User: A histidine set between two cysteines stands out at one end of this site. The target is a heavy metal transporter from Betaproteobacteria, possibly just one domain of it, and the binder is a nanobody.

Target: MVTFEVKGMTCGHCAGLITKALKDLDSAAKVTIDIEQHLVSVVPIEATVEELQEAIVEAGYTQMPMV

Starting nanobody: QVQLQESGGGLVMTGGSLRLSCAVSGRLPSNIIIAWFRQAPGKEREFVSGMWYGYGITYSADSVKDRFTISRDKTKNTVYLQMNSLKPEDTAVYYCAALQPTRGFDVDSPASFNYWGQGTQVTVSS

A model of the two together, with the target as the first chain:
Amino acid sequence: MVTFEVKGMTCGHCAGLITKALKDLDSAAKVTIDIEQHLVSVVPIEATVEELQEAIVEAGYTQMPMV
Amino acid sequence: QVQLQESGGGLVMTGGSLRLSCAVSGRLPSNIIIAWFRQAPGKEREFVSGMWYGYGITYSADSVKDRFTISRDKTKNTVYLQMNSLKPEDTAVYYCAALQPTRGFDVDSPASFNYWGQGTQVTVSS
Repeated sequence: MVTFEVKGMTCGHCAGLITKALKDLDSAAKVTIDIEQHLVSVVPIEATVEELQEAIVEAGYTQMPMV
Repeated sequence: QVQLQESGGGLVMTGGSLRLSCAVSGRLPSNIIIAWFRQAPGKEREFVSGMWYGYGITYSADSVKDRFTISRDKTKNTVYLQMNSLKPEDTAVYYCAALQPTRGFDVDSPASFNYWGQGTQVTVSS
């Protein structure tokens, strides 16, 4: 499981775009969203952490991995 | 409160198509997610396709993404599931469900969904 802080994810529209980007990359991945804390957690099936990061950036958002 | 009513289930031949409807009533937050789940006999309820209803952004399970399409008609407060190229393994009770995002939630887990319809049976025969 990897968690990203996405400070630009402030509403449902942003969360939806990020969800779609991650699911398009790895449709079997478990995606957990917390809009209030600006957190996105992913348990990937096929994607690497780097590919997950790139998907968030391509959706138009800056991300910071959390450990 | 959100209320959900499925319709459109039935018997269809392999390779056929069917469209399910989910009539949504009650108070709808702008960020509500509406999704379809299904449960085959002896199996756990599984995610099929979901939509961020206010924004029209959709996502689908890998097993159906090339065959099923979720859509909406906001004037009727109705969400649809268009099912094409149906297979016997698509046989299940299909549920419409709603998620009100308040805290951390899993976008496709049944446990995250707060409201459920009664289900509609879809049977695909050989």

How do they meet?

Advisor: All structures and changes in binding here are predicted, and none is measured. Numbering runs sequentially along each chain, without an antibody scheme.

That histidine, the target's His13, lies near the start of a helix. The binder's CDR2 covers this helix from Gly12 to Lys23 with Trp52, Tyr55, Ile57 and Tyr59, while its framework Asp62 hydrogen-bonds to the target's loop residue Ser27. CDR3 runs alongside a target strand, Lys30 to Asp34. Each mutant is compared with the working design, the best so far.

User: What does Tyr55→Phe/Gly104→Thr do to the binder?

Advisor: It is predicted to weaken binding. In CDR2, Phe55 rests against the target's Gly12 and His13, as tyrosine does. In CDR3, Thr104 hydrogen-bonds to the target's Asp34, which glycine does through its backbone. With such similar contacts, the loss has no obvious cause.

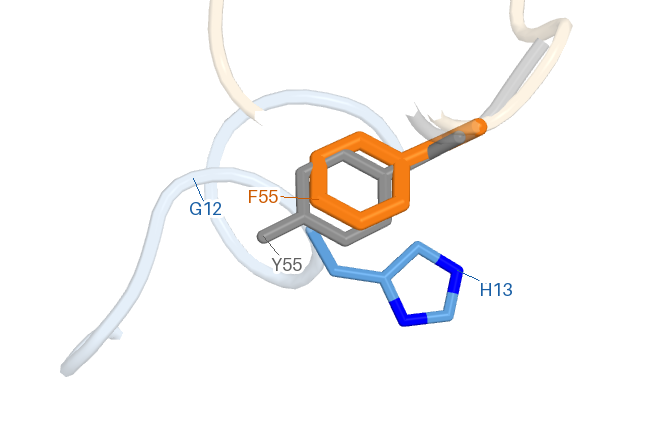
Tyr55→Phe beside the target's Gly12 and His13, with the old side chain gray, the new one orange and target residues blue. Each close-up shows one of several predicted models, with close polar atoms joined by dashes; the text goes by what most predictions agree on, which may be fewer bonds.

User: And Asp108→Tyr, in CDR3?

Advisor: Computed binding goes down sharply. Asp108 forms a salt bridge with the target's Lys23, whereas the tyrosine cannot be placed reliably. Trading a small acid for a bulky neutral ring probably forfeits that attraction.

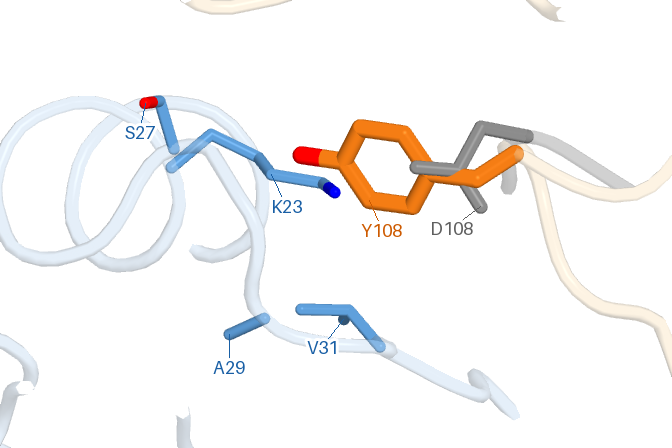
Asp108→Tyr laid onto the earlier design's pose, near the target's Lys23, Ser27 and Val31.

User: How does Ile57→Thr fare?

Advisor: It ranks far lower. Ile57 lies against Gly16, Leu17 and Lys20 of the target helix. Threonine's position is uncertain, but being smaller and more polar, it would presumably cover this largely nonpolar patch less well.

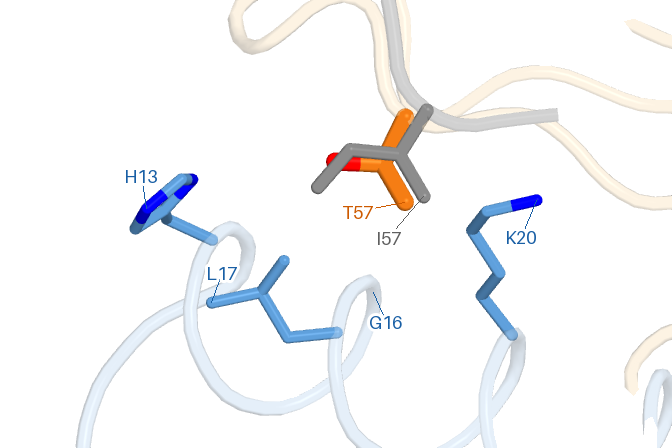
Ile57→Thr with the target's Gly16, Leu17 and Lys20.

User: What about Tyr55→Arg/Arg103→Tyr?

Advisor: The pair is inferior by the score. Tyr55 loses the ring that meets the target's Gly12 and His13, and CDR3 loses an arginine that only grazes the target's Asp34. Neither replacement is modelled with confidence, and either could be responsible.

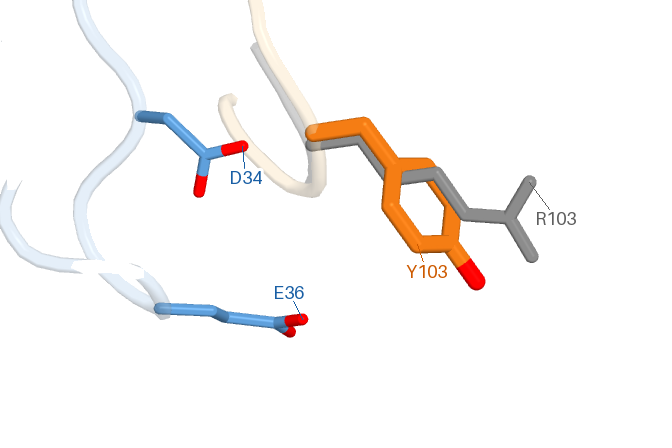
Arg103→Tyr near the target's Asp34 and Glu36.

User: And Tyr55→His/Gly104→Tyr?

Advisor: This mutant is predicted to be very harmful. It puts a smaller, more polar ring where Tyr55 meets the target helix, and a large ring where Gly104 bonds to the target's Asp34. Crowding at 104 is plausible, but the geometry is unreliable and the two effects cannot be separated.

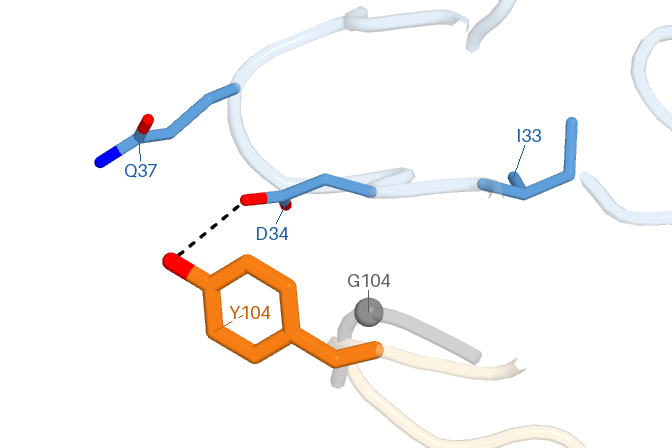
Gly104→Tyr near the target's Ile33, Asp34 and Gln37.

User: What happens with Phe105→Met?

Advisor: It is predicted to weaken binding greatly. Phe105 in CDR3 sits against the target's Ile33, and their backbones share a hydrogen bond. Methionine yields no dependable arrangement, suggesting that a flexible hydrophobic chain is a poor stand-in for the flat ring.

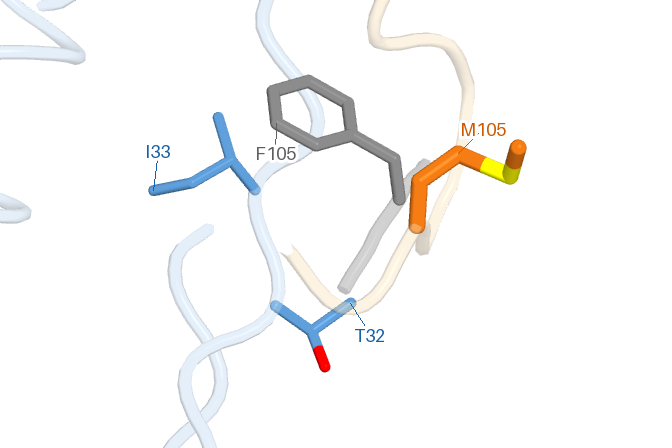
Phe105→Met beside the target's Thr32 and Ile33.

User: And Phe105→Thr?

Advisor: It is far inferior by the score. Threonine is often comfortable in strands, yet the prediction no longer establishes the pairing with the target's Ile33. Its short side chain may offer too little surface.

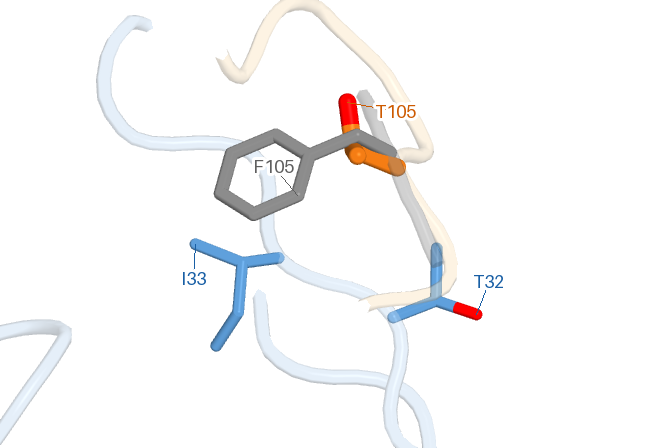
Phe105→Thr beside the target's Thr32 and Ile33.

User: What of Phe105→Asn?

Advisor: Computed binding again drops steeply, and the polar amide has no trustworthy placement. All three replacements retain the backbone groups that bond to the target's Ile33, so the ring probably helps hold this stretch in position.

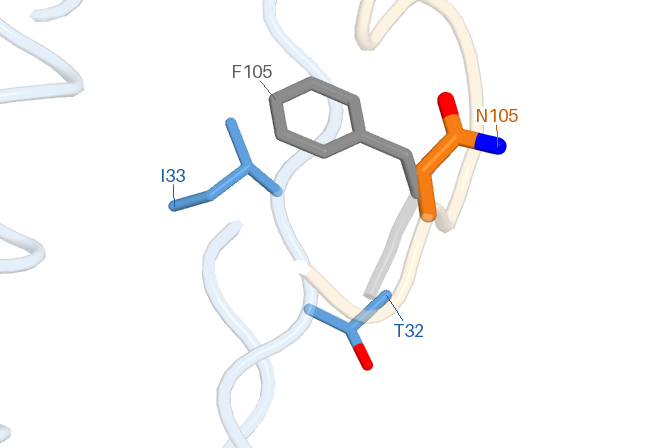
Phe105→Asn beside the target's Thr32 and Ile33.

User: How does Ile57→Thr/Val107→Trp compare?

Advisor: It ranks much lower. Val107 in CDR3 touches the target's Thr19 and Val31, between helix and strand, and makes a backbone hydrogen bond with Val31. Tryptophan might be too large there, but neither new residue is firmly located. Since Ile57→Thr is already very costly alone, this says little about position 107.

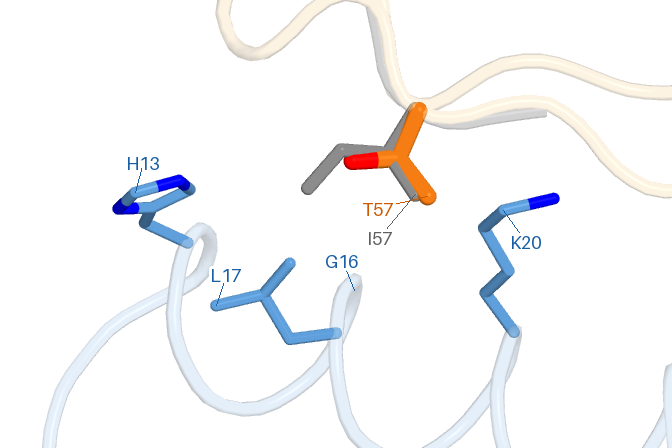
Ile57→Thr laid onto the earlier design's pose, with the target's Gly16, Leu17 and Lys20.

User: And Tyr55→Asp/Asp108→Thr?

Advisor: A large weakening of binding is predicted. The binder gives up both the ring against the target's Gly12 and His13 and the charge that pairs with Lys23. The new contacts are unresolved, and either loss could matter. The starting sequence remains the working design.

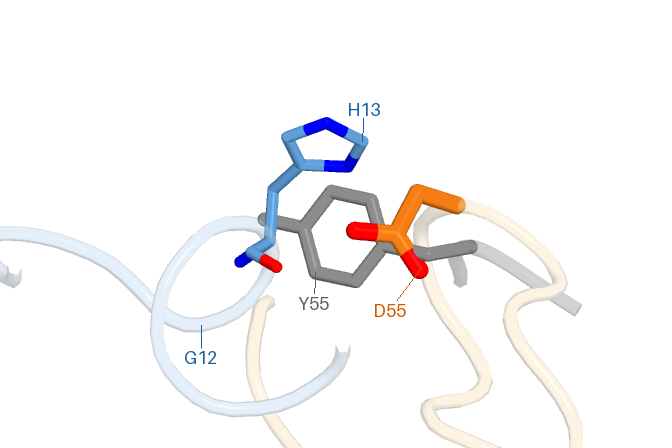
Tyr55→Asp beside the target's Gly12 and His13.

User: What does Asp106→Glu do?

Advisor: It is predicted to strengthen binding, and it joins the working design. Asp106 in CDR3 both touches the target's Lys30 and forms a salt bridge with it. The longer glutamate keeps the contact without the bridge. Elsewhere, the binder's Asn31 in CDR1 gains a hydrogen bond to the backbone of the target's Gly12, and Trp52 reaches the target's Thr19. The benefit may therefore come from a small resettling of the whole binder.

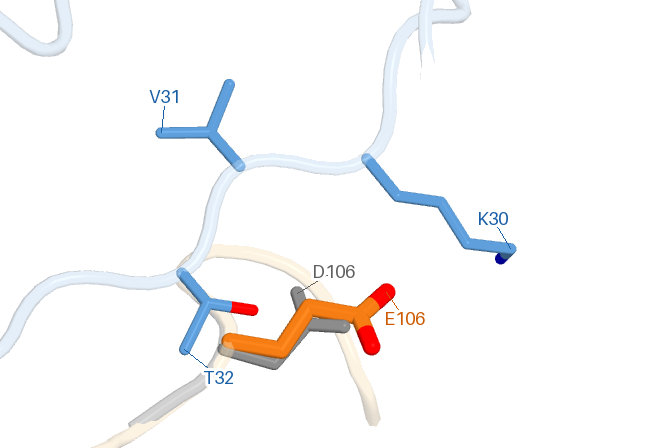
Asp106→Glu with the target's Lys30, Val31 and Thr32.

User: What about Thr58→Ile/Tyr59→Lys, in CDR2?

Advisor: The mutant ranks far below the working design. Thr58 only brushes the target's Lys20, while Tyr59 lies across Thr19 and Lys23. Replacing that ring with a positive charge near a target lysine could be unfavorable, though both new placements are doubtful and neither substitution is isolated.

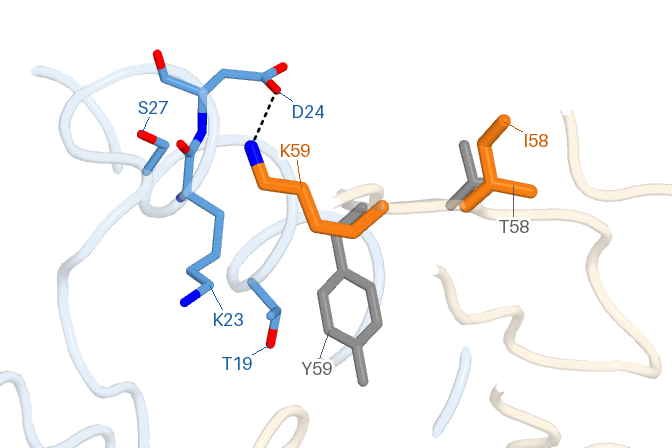
Thr58→Ile/Tyr59→Lys near the target's Thr19, Lys23 and Asp24.

User: And Tyr55→Arg on its own?

Advisor: Computed binding goes down. Arginine keeps the contact with the target's His13 but leaves Gly12. A salt bridge that the working design makes between its Arg103 and the target's Asp34 also disappears. A ring probably covers the exposed backbone at Gly12 better than a flexible charged chain.

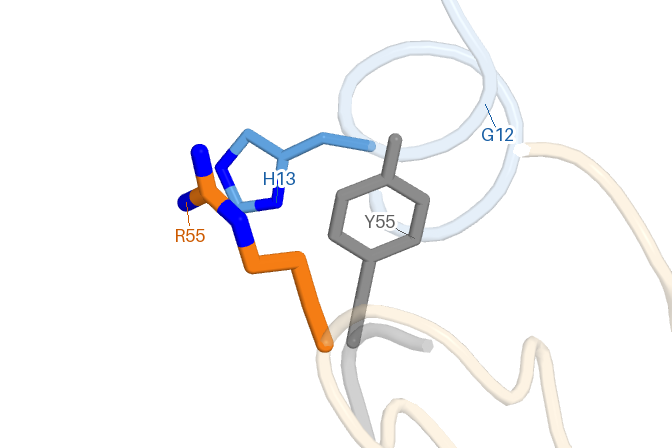
Tyr55→Arg beside the target's Gly12 and His13.

User: How does Trp52→Phe/Tyr59→Trp fare?

Advisor: It is superior by the score, so both substitutions carry forward. The smaller Phe52 lets go of the target's Gly12 but stays on Ala15, Gly16 and Thr19. The larger Trp59 meets Thr19 and Lys23, as tyrosine does. Redistributing aromatic bulk may suit the helix better, although neither substitution can take sole credit. The binder's Arg103 loses its bridge to Asp34 here too, so that bridge appears dispensable.

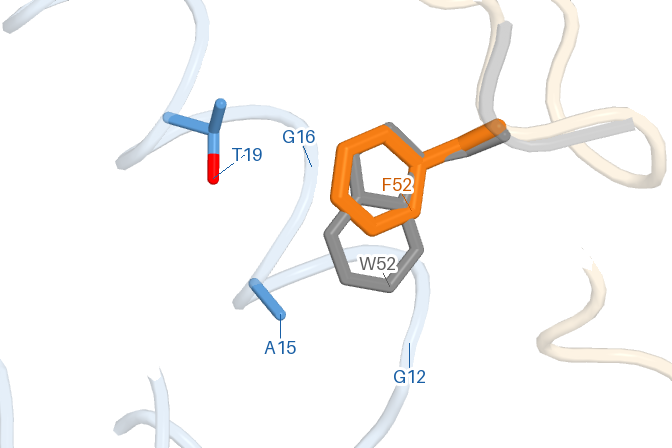
Trp52→Phe with the target's Gly12, Ala15, Gly16 and Thr19.

User: What does Tyr55→Phe do alone?

Advisor: It is predicted to be harmless but no help, and Tyr55 stays. Phenylalanine keeps the contacts with the target's Gly12 and His13, while the binder's Asn31 loses its bond to Gly12. The hydroxyl seems to matter little. That casts suspicion on Thr104 in the first mutant, although the surrounding design has since changed.

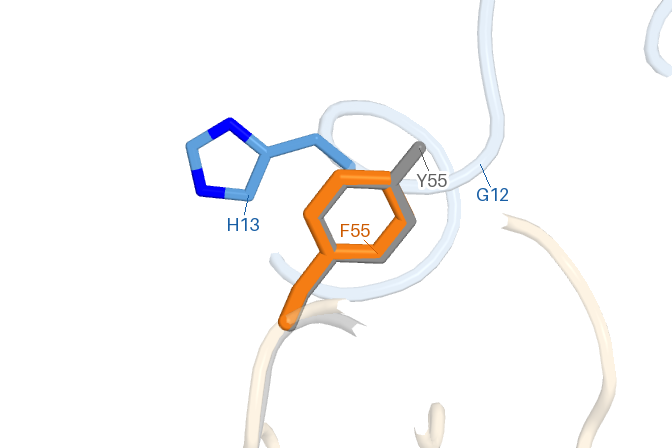
Tyr55→Phe beside the target's Gly12 and His13.

User: And Arg103→Gly/Gly104→Ser?

Advisor: This pair is predicted to be helpful and enters the working design. Beforehand, both residues only skim the target strand. Gly103 remains marginal, near the target's Ile33, Asp34 and Ile35, but Ser104 makes fuller contact with Asp34. Glycine may let the loop adjust while a small polar side chain settles against the acid, though their separate contributions are unknown.

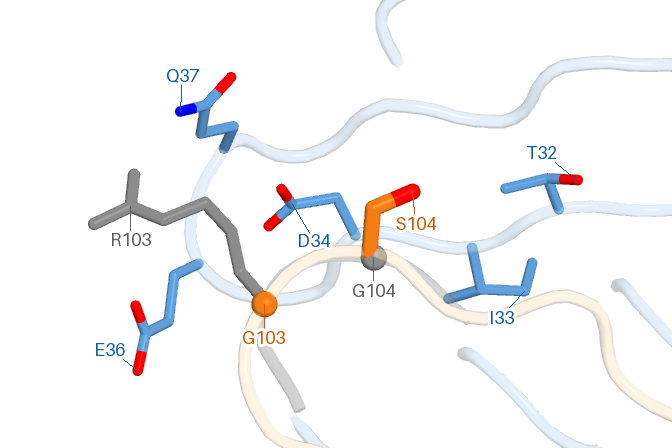
Arg103→Gly/Gly104→Ser near the target's Thr32, Ile33 and Asp34.

User: What about Gly103→Phe/Ser104→Asp?

Advisor: Computed binding falls a long way. Phe103 makes only glancing contact with the target's Ile33. Asp104 touches Thr32 and Asp34, bringing its negative charge close to that of Asp34. Repulsion is a likely cause, and the bulk at 103 may contribute.

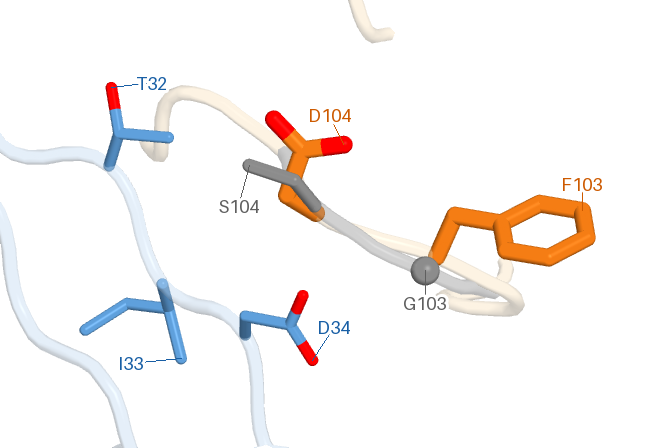
Gly103→Phe/Ser104→Asp near the target's Thr32, Ile33 and Asp34.

User: And Tyr55→Phe in the current working design?

Advisor: It ranks about level, so tyrosine is retained. Either ring lies against the target's Gly12 and His13, again suggesting that the hydroxyl adds little.

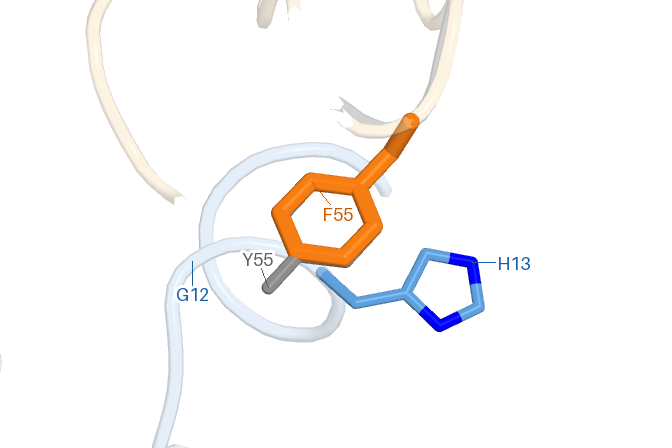
Tyr55→Phe with the target's Gly12 and His13.

User: Which design is best overall?

Advisor: The one carrying Trp52→Phe/Tyr59→Trp/Arg103→Gly/Gly104→Ser/Asp106→Glu. It ranks far above the start, and its interface is predicted with confidence.

Final nanobody: QVQLQESGGGLVMTGGSLRLSCAVSGRLPSNIIIAWFRQAPGKEREFVSGMFYGYGITWSADSVKDRFTISRDKTKNTVYLQMNSLKPEDTAVYYCAALQPTGSFEVDSPASFNYWGQGTQVTVSS

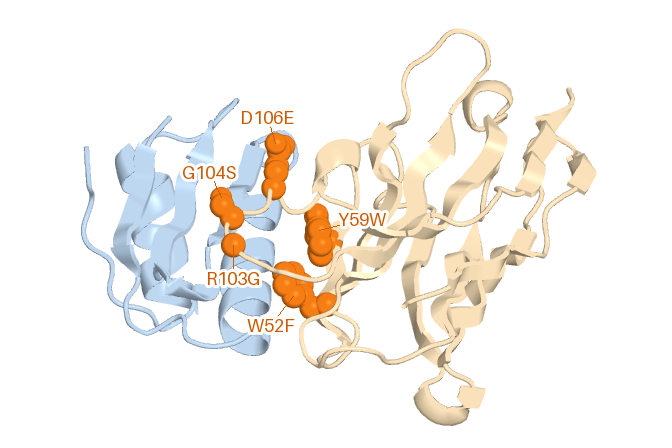
The final complex, with the target pale blue, the binder pale orange and side chains that differ from the start as orange spheres.

User: So what does this target want from a binder?

Advisor: Along the target helix, the predictions favor aromatic and hydrophobic cover from CDR2. That means tyrosine or phenylalanine at 55 over Gly12 and His13, isoleucine at 57 against Gly16, Leu17 and Lys20, and Phe52 together with Trp59 spanning Ala15 to Lys23.

Along the target strand, they favor CDR3 backbone pairing, with Phe105 on Ile33 and Val107 on Val31. Glutamate is preferred to aspartate at 106 beside Lys30, an acid at 108 complements Lys23, and the small Gly103 and Ser104 suit the region by Asp34. The binder's Asn31 and Asp62 add hydrogen bonds at the edges, though their importance is untested.

The predictions argue against giving up the ring at 105, or putting threonine at 57, tyrosine at 108 or arginine at 55. Less certainly, because the evidence comes from paired substitutions, they also disfavor lysine at 59 near the target's Lys23, and a bulky or acidic residue at 104 next to its Asp34.